# Side-chain swaps in a minibinder against a YceI family protein

The target is a YceI family protein: MKTLLAVALAFSATAYAQNKPMTQTYNVDSAATKIVYVGKKVTGQHTGNVTAKSGNLTFLGEQITGGEVVVDMNSLTSTDITDKDTNAKYLGHMKSADFFDTAKYPEAKLVIKNSKKTDKGLEVTGDLTMIGKTNPITFLVTDLKKTDAGVTGKSNVTINRTKWGLVYGSGSFIKGLGDKAINDEFTLAIDLSAKK

The starting binder is: MKFLLKFIDIKKYKVPELQKDNLDEYKKEVDEAIKKEDYEDLENSEPFVYFLTFYLLAKRDKKEKLADKYYKALKKIRPDYEEFLNI

Modelled complex:
């Protein structure tokens, strides 16, 4: 009777421990993470990179449940403007008070709130702080590959800059710009890498 | 300013829809900045578009002294606003 009771208690404790969900945290690999931006206007576009400085992703099983990604706004580059003086002038403007104001706001930060599985991938919702303002964003993560050692995923994120007060050259805020108008939306192509 | 104003039909100017919800709040900020002659907190691009709107409304309504006040403020905030539209 005592031996049967000890085995039942041991089995019950083992079964309880195996049924508990596990939280796993991965740290953003800055060197392996790529973020490519595209900003468009009627007559063309500009592209470049920005660096994910740090962050973490929290998983419960295969679901993202939290985390944060910190972007170094001073890391902005231009990859399509080949003239050296024009490149420097463009980046100076992007970092100025007209745009990202990176001297005052050197970081952008995504705080992940939740996610849900869809037929097209993992739909993630978070709060993006940029230029001192916080707004919710929702984006799709595809090609999610998670192992014990690391996780990778891809996303194409569309951001309406005017929700953060970045209205330079916006045709929605300034009439008469014609073909000089800069699209309110810009896109990010993200290849995220994180590791334990 | 010259390029920006070239394509605007001032006589038929209408406030852009996305500005309407914040118009009264920005009017207060703009008028206070003009009164103090202090534009430091209004360096970002969003306040500039409201200064432009108030200038255009004053011009449309033929309030020339008021329009001059807004124009002076526009030139102080962004004397070369159009420069980067060509990049």
């Amino acid at each position: 009777m005592k031996t049967l009771l000890a085995v039942a208690l041991a089995f019950s404790a083992t079964a309880y421990a195996q049924n508990k969900p596990m939280t796993q945290t991965y740290n953003v690999d800055s060197a392996a993470t790529k973020i490519v931006y595209v900003g468009k206007k009627v007559t063309g576009q500009h592209t470049g990179n920005v660096t994910a400085k740090s962050g973490n992703l929290t998983f419960l099983g295969e679901q993202i449940t939290g985390g944060e990604v910190v972007v170094d706004m001073n890391s902005l580059t231009s990859t399509d403007i080949t003239d050296k003086d024009t490149n420097a002038k463009y980046l100076g403007h992007m970092k100025s008070a007209d745009f990202f104001d990176t001297a005052k706001y050197p970081e952008a930060k995504l705080v992940i709130k939740n996610s849900k599985k869809t037929d097209k991938g993992l739909e993630v919702t978070g709060d993006l702080t940029m230029i001192g303002k916080t707004n919710p964003i929702t984006f799709l993560v595809t090609d999610l590959k998670k192992t014990d050692a690391g996780v990778t995923g891809k996303s194409n994120v569309t951001i309406n800059r005017t929700k953060w007060g970045l209205v330079y050259g916006s045709g929605s805020f300034i009439k008469g710009l014609g073909d000089k108008a800069i699209n309110d939306e810009f896109t990010l192509a993200i290849d995220l890498s994180a590791k334990k | 300013m010259k390029f920006l104003l070239k394509f605007i039909d001032i006589k038929k100017y209408k406030v852009p829809e996305l500005q309407k919800d914040n118009l009264d709040e920005y009017k207060k900020e703009v008028d206070e900045a003009i009164k103090k002659e202090d534009y430091e907190d209004l360096e970002n691009s969003e306040p500039f578009v409201y200064f432009l709107t108030f200038y255009l409304l004053a011009k449309r309504d033929k309030k020339e002294k008021l329009a001059d006040k807004y124009y002076k403020a526009l030139k102080k905030i962004r004397p070369d606003y159009e420069e980067f539209l060509n990049i």

All structures and outcomes here come from computed predictions of the interface, not from binding measurements.

## Around the target's Phe173 loop

The first variant swaps binder leucine 18 to asparagine and glutamate 43 to lysine. Leu18 rests on target Phe173, while Glu43 grazes target Ala97 and Asp98. The pair is predicted to improve binding and becomes the baseline. Asn18 keeps the ring contact and adds hydrogen bonding to target Ser172, a plausible source of the gain. Lys43 stays peripheral but may suit the acidic target Asp98.

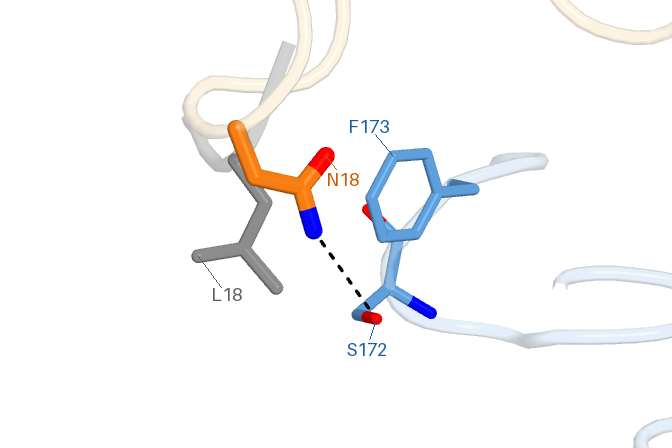
Leucine 18 (gray) to asparagine (orange), with target Ser172 and Phe173 in blue. These views use one predicted model apiece and draw its polar contacts as dashes; the description keeps to bonds found in a majority of the models.

Next come glutamine 19 to valine and phenylalanine 51 to leucine. Gln19, in helix 2, touches target Phe173 and hydrogen-bonds to its backbone; Phe51 makes no lasting target contact. Predicted binding improves, and both swaps are kept. Val19 retains only the packing, suggesting that the hydrogen bond is dispensable.

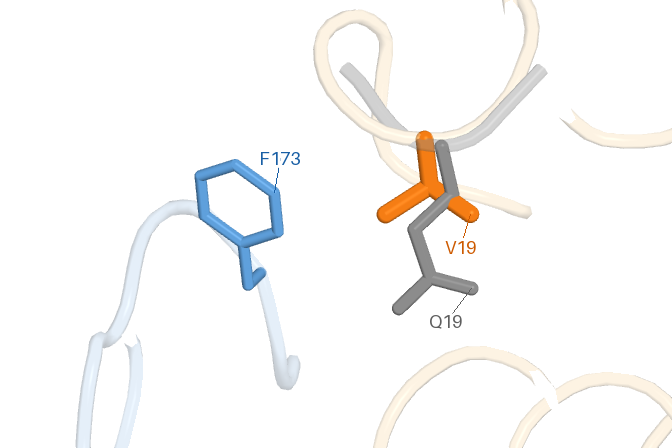
Glutamine 19 to valine, beside target Phe173.

Another variant returns asparagine 18 to leucine and changes leucine 85 to phenylalanine. Asn18 engages target Ser172 and Phe173. Leu85, in helix 6, lies against target Tyr168 and Lys180, its backbone bonding to target Lys41 and Tyr168. The swaps are predicted to impair binding severely and are dropped. The binder cannot be placed reliably, so contacts offer no explanation.

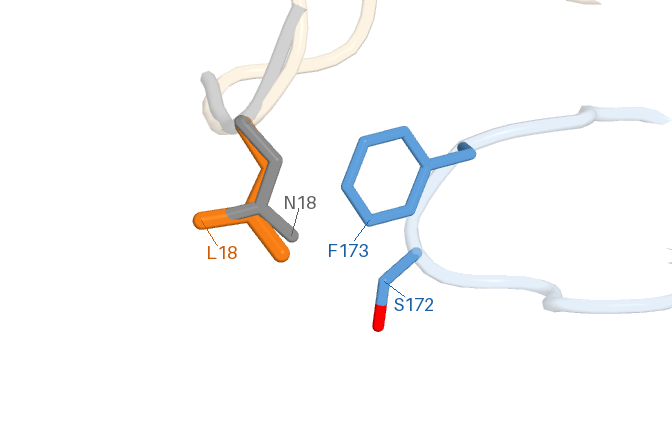
Asparagine 18 to leucine, with target Ser172 and Phe173.

Asparagine 18 to leucine is then paired with asparagine 86 to aspartate; Asn86 hydrogen-bonds to target Lys180. Modelled binding is greatly impaired, and the baseline stands. Asp86 forms a salt bridge with that lysine, but Leu18 shifts to target Val167 and binder Val19 loses target Phe173. Helix 2 may have slipped, though neither swap is isolated.

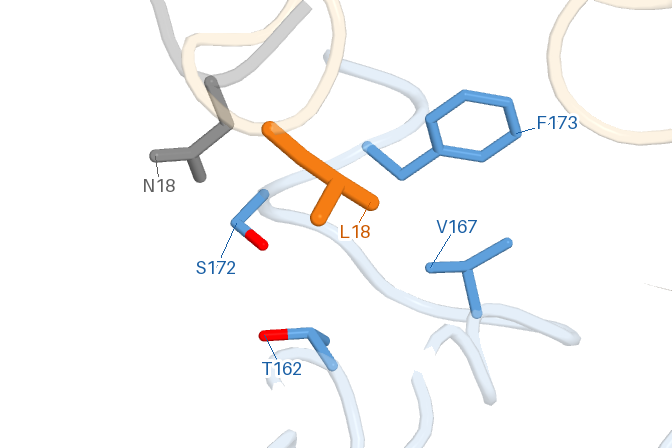
Asparagine 18 to leucine, among target Val167, Ser172 and Phe173.

## The binder's Pro16 loop and helices 4 and 6

Proline 16 to alanine accompanies leucine 85 to alanine. Pro16 touches target Phe173 and Lys175, and Leu85 target Tyr168 and Lys180. This variant is predicted to impair binding sharply and is discarded. Ala16 keeps its partners, whereas Ala85 scarcely reaches its own and binder Phe84 loses target Tyr168. Lost packing along helix 6 is the likelier cause.

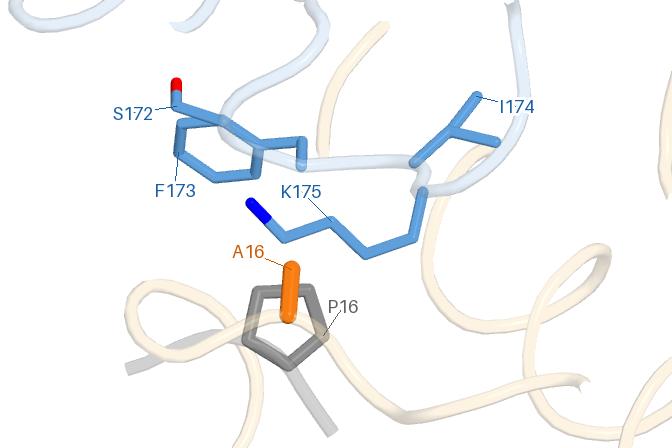
Proline 16 to alanine, near target Phe173 and Lys175.

Leucine 85 to phenylalanine now appears alone, again at the contact with target Tyr168 and Lys180. A severe impairment of binding is predicted, so leucine stays. No dependable arrangement of the complex emerges, perhaps because the rigid ring fits poorly. This swap could by itself account for the earlier result with Leu18 and Phe85 in the binder.

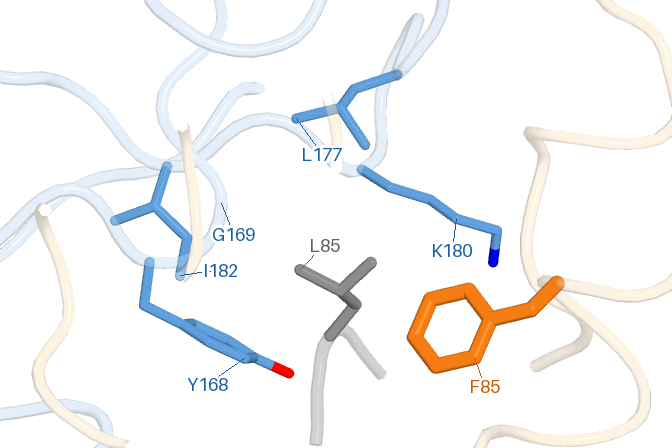
Leucine 85 to phenylalanine, overlaid on the earlier design's pose, with target Tyr168, Leu177 and Lys180.

Threonine 53 to asparagine alters a helix 4 residue with no persistent target partner. Predicted binding is essentially unchanged, and the swap is not kept. Asn53 hydrogen-bonds to the backbone of target Phe173, but binder Asn18 loses that ring and binder Asn44 releases target Ala97 and Asp101. Gains and losses may cancel.

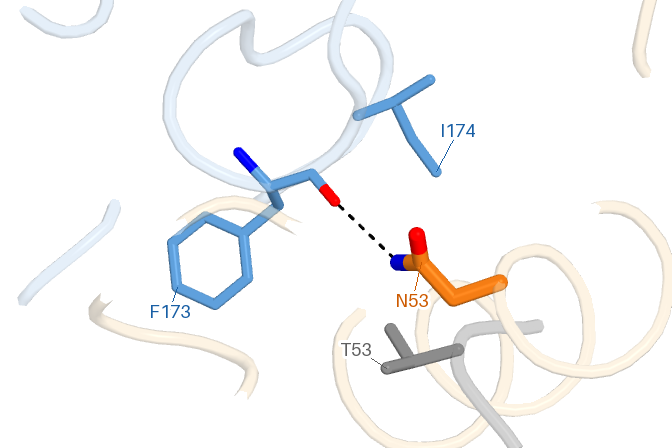
Threonine 53 to asparagine, beside target Phe173 and Ile174.

The next variant changes proline 16 to serine and lysine 59 to leucine. Pro16 sits against target Phe173 and Lys175; Lys59, in helix 4, has no stable target contact. Together they are predicted to improve binding, and both enter the baseline. Ser16 adds hydrogen bonds to the backbone of target Ser172 and Phe173, while Leu59 gains no partner. The bonds look helpful, but this comparison cannot separate the swaps.

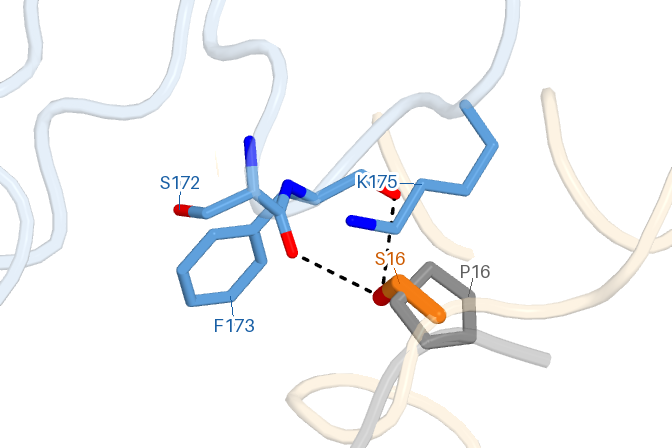
Proline 16 to serine, with target Ser172, Phe173 and Lys175.

## Around target Lys89, Asp98 and Tyr168

Lysine 43 to phenylalanine is combined with glutamate 83 to methionine. Lys43 skims target Ala97 and Asp98, and Glu83 forms a salt bridge with target Lys89. Computed binding is heavily impaired; neither swap is retained. Both new side chains make only glancing contact, and binder Asn44 and Ser45 lose contacts. Removing charges that complement the target probably contributes.

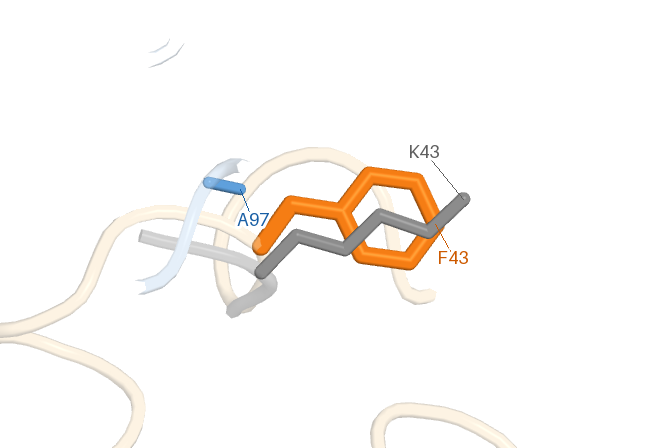
Lysine 43 to phenylalanine, near target Ala97.

Lysine 43 to aspartate follows, with phenylalanine 84 to lysine. Phe84 leans on target Lys89 and His93. The combination is predicted to impair binding greatly and is rejected. Lys84 holds only the histidine, and binder Asn44 again loses its hydrogen bonds. Like charges may repel at both sites: Asp43 near target Asp98, and Lys84 near target Lys89.

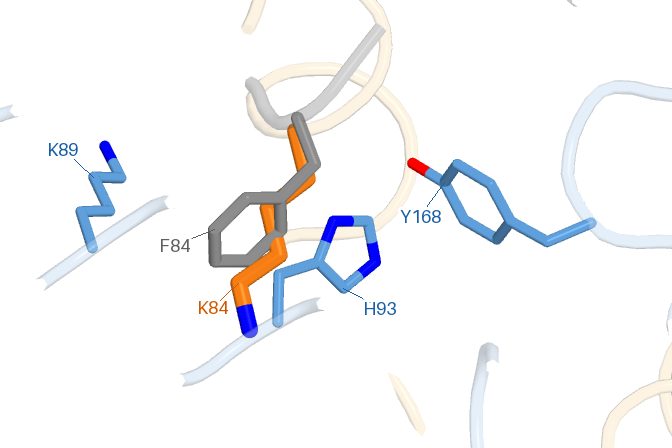
Phenylalanine 84 to lysine, with target Lys89, His93 and Tyr168.

Serine 45 to alanine comes with tyrosine 81 to arginine. Ser45 hydrogen-bonds to the target backbone at Ala97, Asp98, Gly165 and Val167; Tyr81 lies against target Tyr168 and bonds to it and to target Gly169. Predicted binding is severely impaired, leaving the baseline in place. The binder's position is too uncertain to assign contacts, but losing the serine hydroxyl, the tyrosine ring or both may remove an anchor.

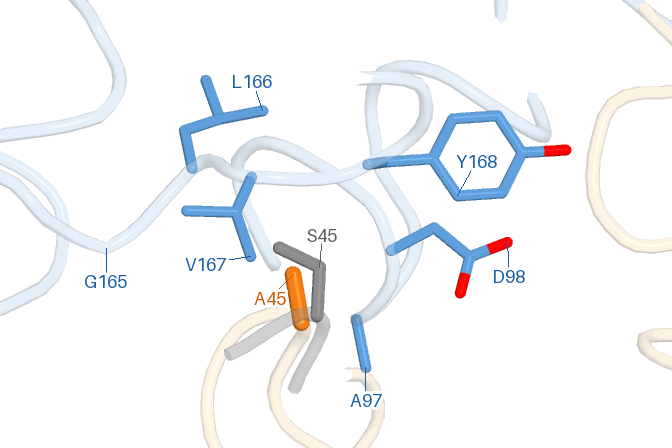
Serine 45 to alanine, among target Asp98, Gly165, Val167 and Tyr168.

## The binder's terminal helices and nearby loops

Phenylalanine 7 to valine joins asparagine 86 to glutamate. Both old residues meet target Lys180, Phe7 through packing and Asn86 through a hydrogen bond. The variant is predicted to impair binding and is set aside. Val7 touches target Leu177, Glu86 forms a salt bridge with target Lys180, and binder Tyr81 loses target Gly169. The new charge pair apparently does not offset the losses.

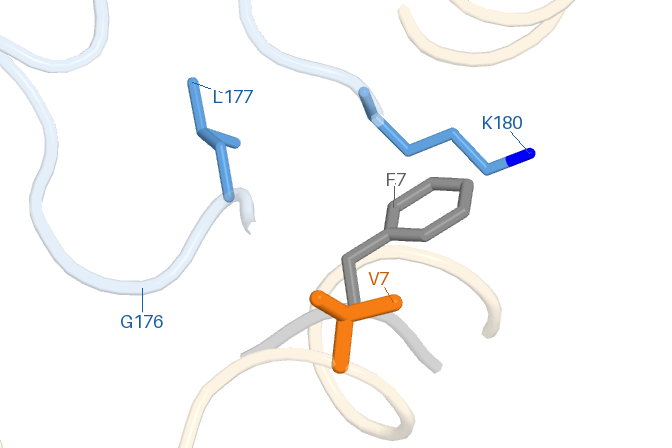
Phenylalanine 7 to valine, with target Gly176, Leu177 and Lys180.

Phenylalanine 84 to leucine and leucine 85 to phenylalanine exchange neighbors, the first touching target Lys89 and His93, the second target Tyr168. Modelled binding is impaired, and the baseline holds. Leu84 keeps only target His93, while Phe85 meets target Lys180 and gives up its backbone hydrogen bonds. A smaller neighbor may partly accommodate the ring, although the baseline has changed since Phe85 appeared alone.

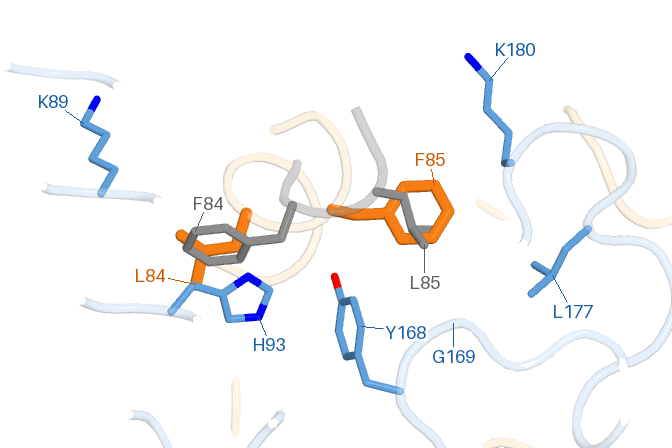
Leucine 85 to phenylalanine and phenylalanine 84 to leucine, with target Lys89, His93, Tyr168 and Lys180.

Arginine 78 to glutamine is paired with leucine 85 to isoleucine. Arg78 forms a salt bridge with target Asp98, and Leu85 rests on target Tyr168. These swaps are predicted to impair binding and are not adopted. Gln78 disengages, while Ile85 still touches the tyrosine but loses its backbone bond to it. Either the missing charge or the altered branching could be responsible.

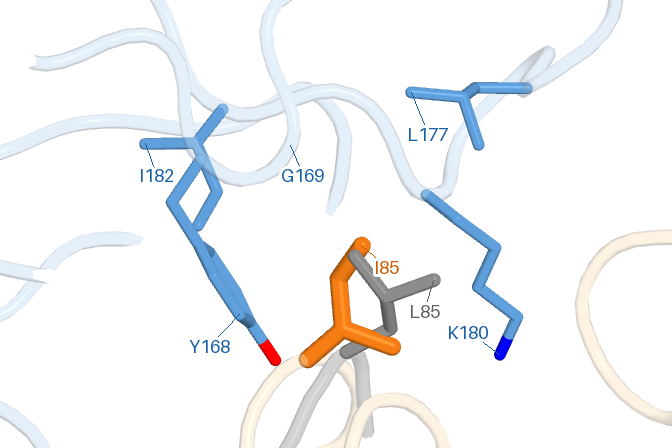
Leucine 85 to isoleucine, near target Tyr168 and Lys180.

Serine 16 to proline reverses an earlier swap. Ser16 bonds to the backbone of target Ser172 and Phe173 and touches target Lys175. The reversal is predicted to improve binding and sets a new baseline. Pro16 keeps the packing without the bonds, and binder Leu4 gains target Ile174, Gly176 and Leu177, possibly because a stiffer loop positions helix 1. The earlier gain therefore probably belongs to binder Leu59, for reasons the contacts do not reveal.

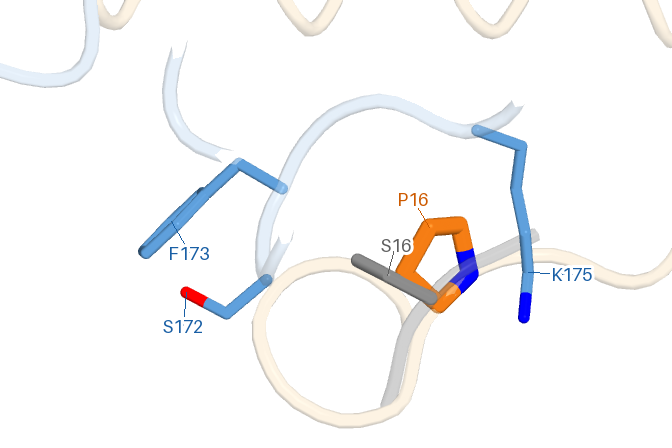
Serine 16 to proline, beside target Ser172, Phe173 and Lys175.

Phenylalanine 3 to methionine accompanies leucine 85 to glutamate. Phe3 contacts target Leu177, and Leu85 target Tyr168 and Lys180. A large impairment of binding is predicted, and both are dropped. Met3 disengages, and binder Leu4 and Ile8 lose contacts. Glu85 forms a salt bridge with target Lys180 but leaves target Tyr168, suggesting that charge pairing cannot replace the packing lost at both ends.

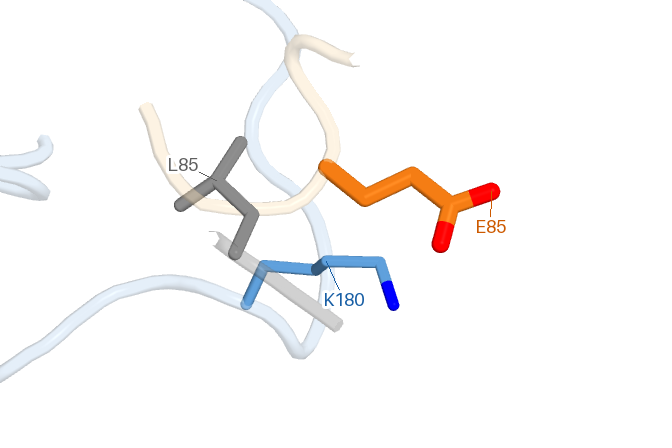
Leucine 85 to glutamate beside target Lys180, with the old binder overlaid on the new pose.

## The whole interface

The best design carries Asn18, Val19, Lys43, Leu51 and Leu59, with Pro16 restored. It is predicted to bind far better than the start, through a confidently modelled interface.

Its sequence is: MKFLLKFIDIKKYKVPENVKDNLDEYKKEVDEAIKKEDYEDLKNSEPFVYLLTFYLLALRDKKEKLADKYYKALKKIRPDYEEFLNI

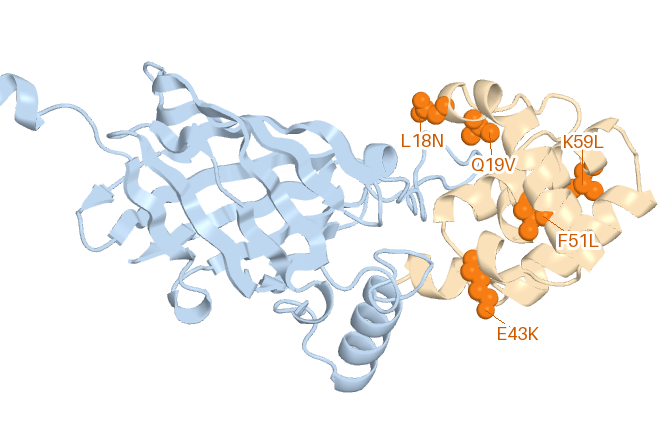
The final complex, with the target pale blue, the binder pale orange and side chains that differ from the start as orange spheres.

The predictions favor nonpolar cover for the target's Phe173 to Leu177 loop, supplied by binder Phe3, Leu4, Phe7, Pro16, Val19, Val49 and Leu52, with Asn18 bonding to target Ser172. In helix 6 they favor aromatic residues at binder positions 81 and 84 and leucine at 85, against target Tyr168. Every variant replacing that leucine fares worse, although only phenylalanine appears alone.

The favored polar contacts, inferred from paired swaps, are a small hydroxyl side chain at binder position 45 for the target backbone, Arg78 opposite target Asp98, and Glu83 opposite target Lys89. The predictions argue against removing these partners, placing like charges together, or giving up close packing for an extra hydrogen bond or a salt bridge to target Lys180.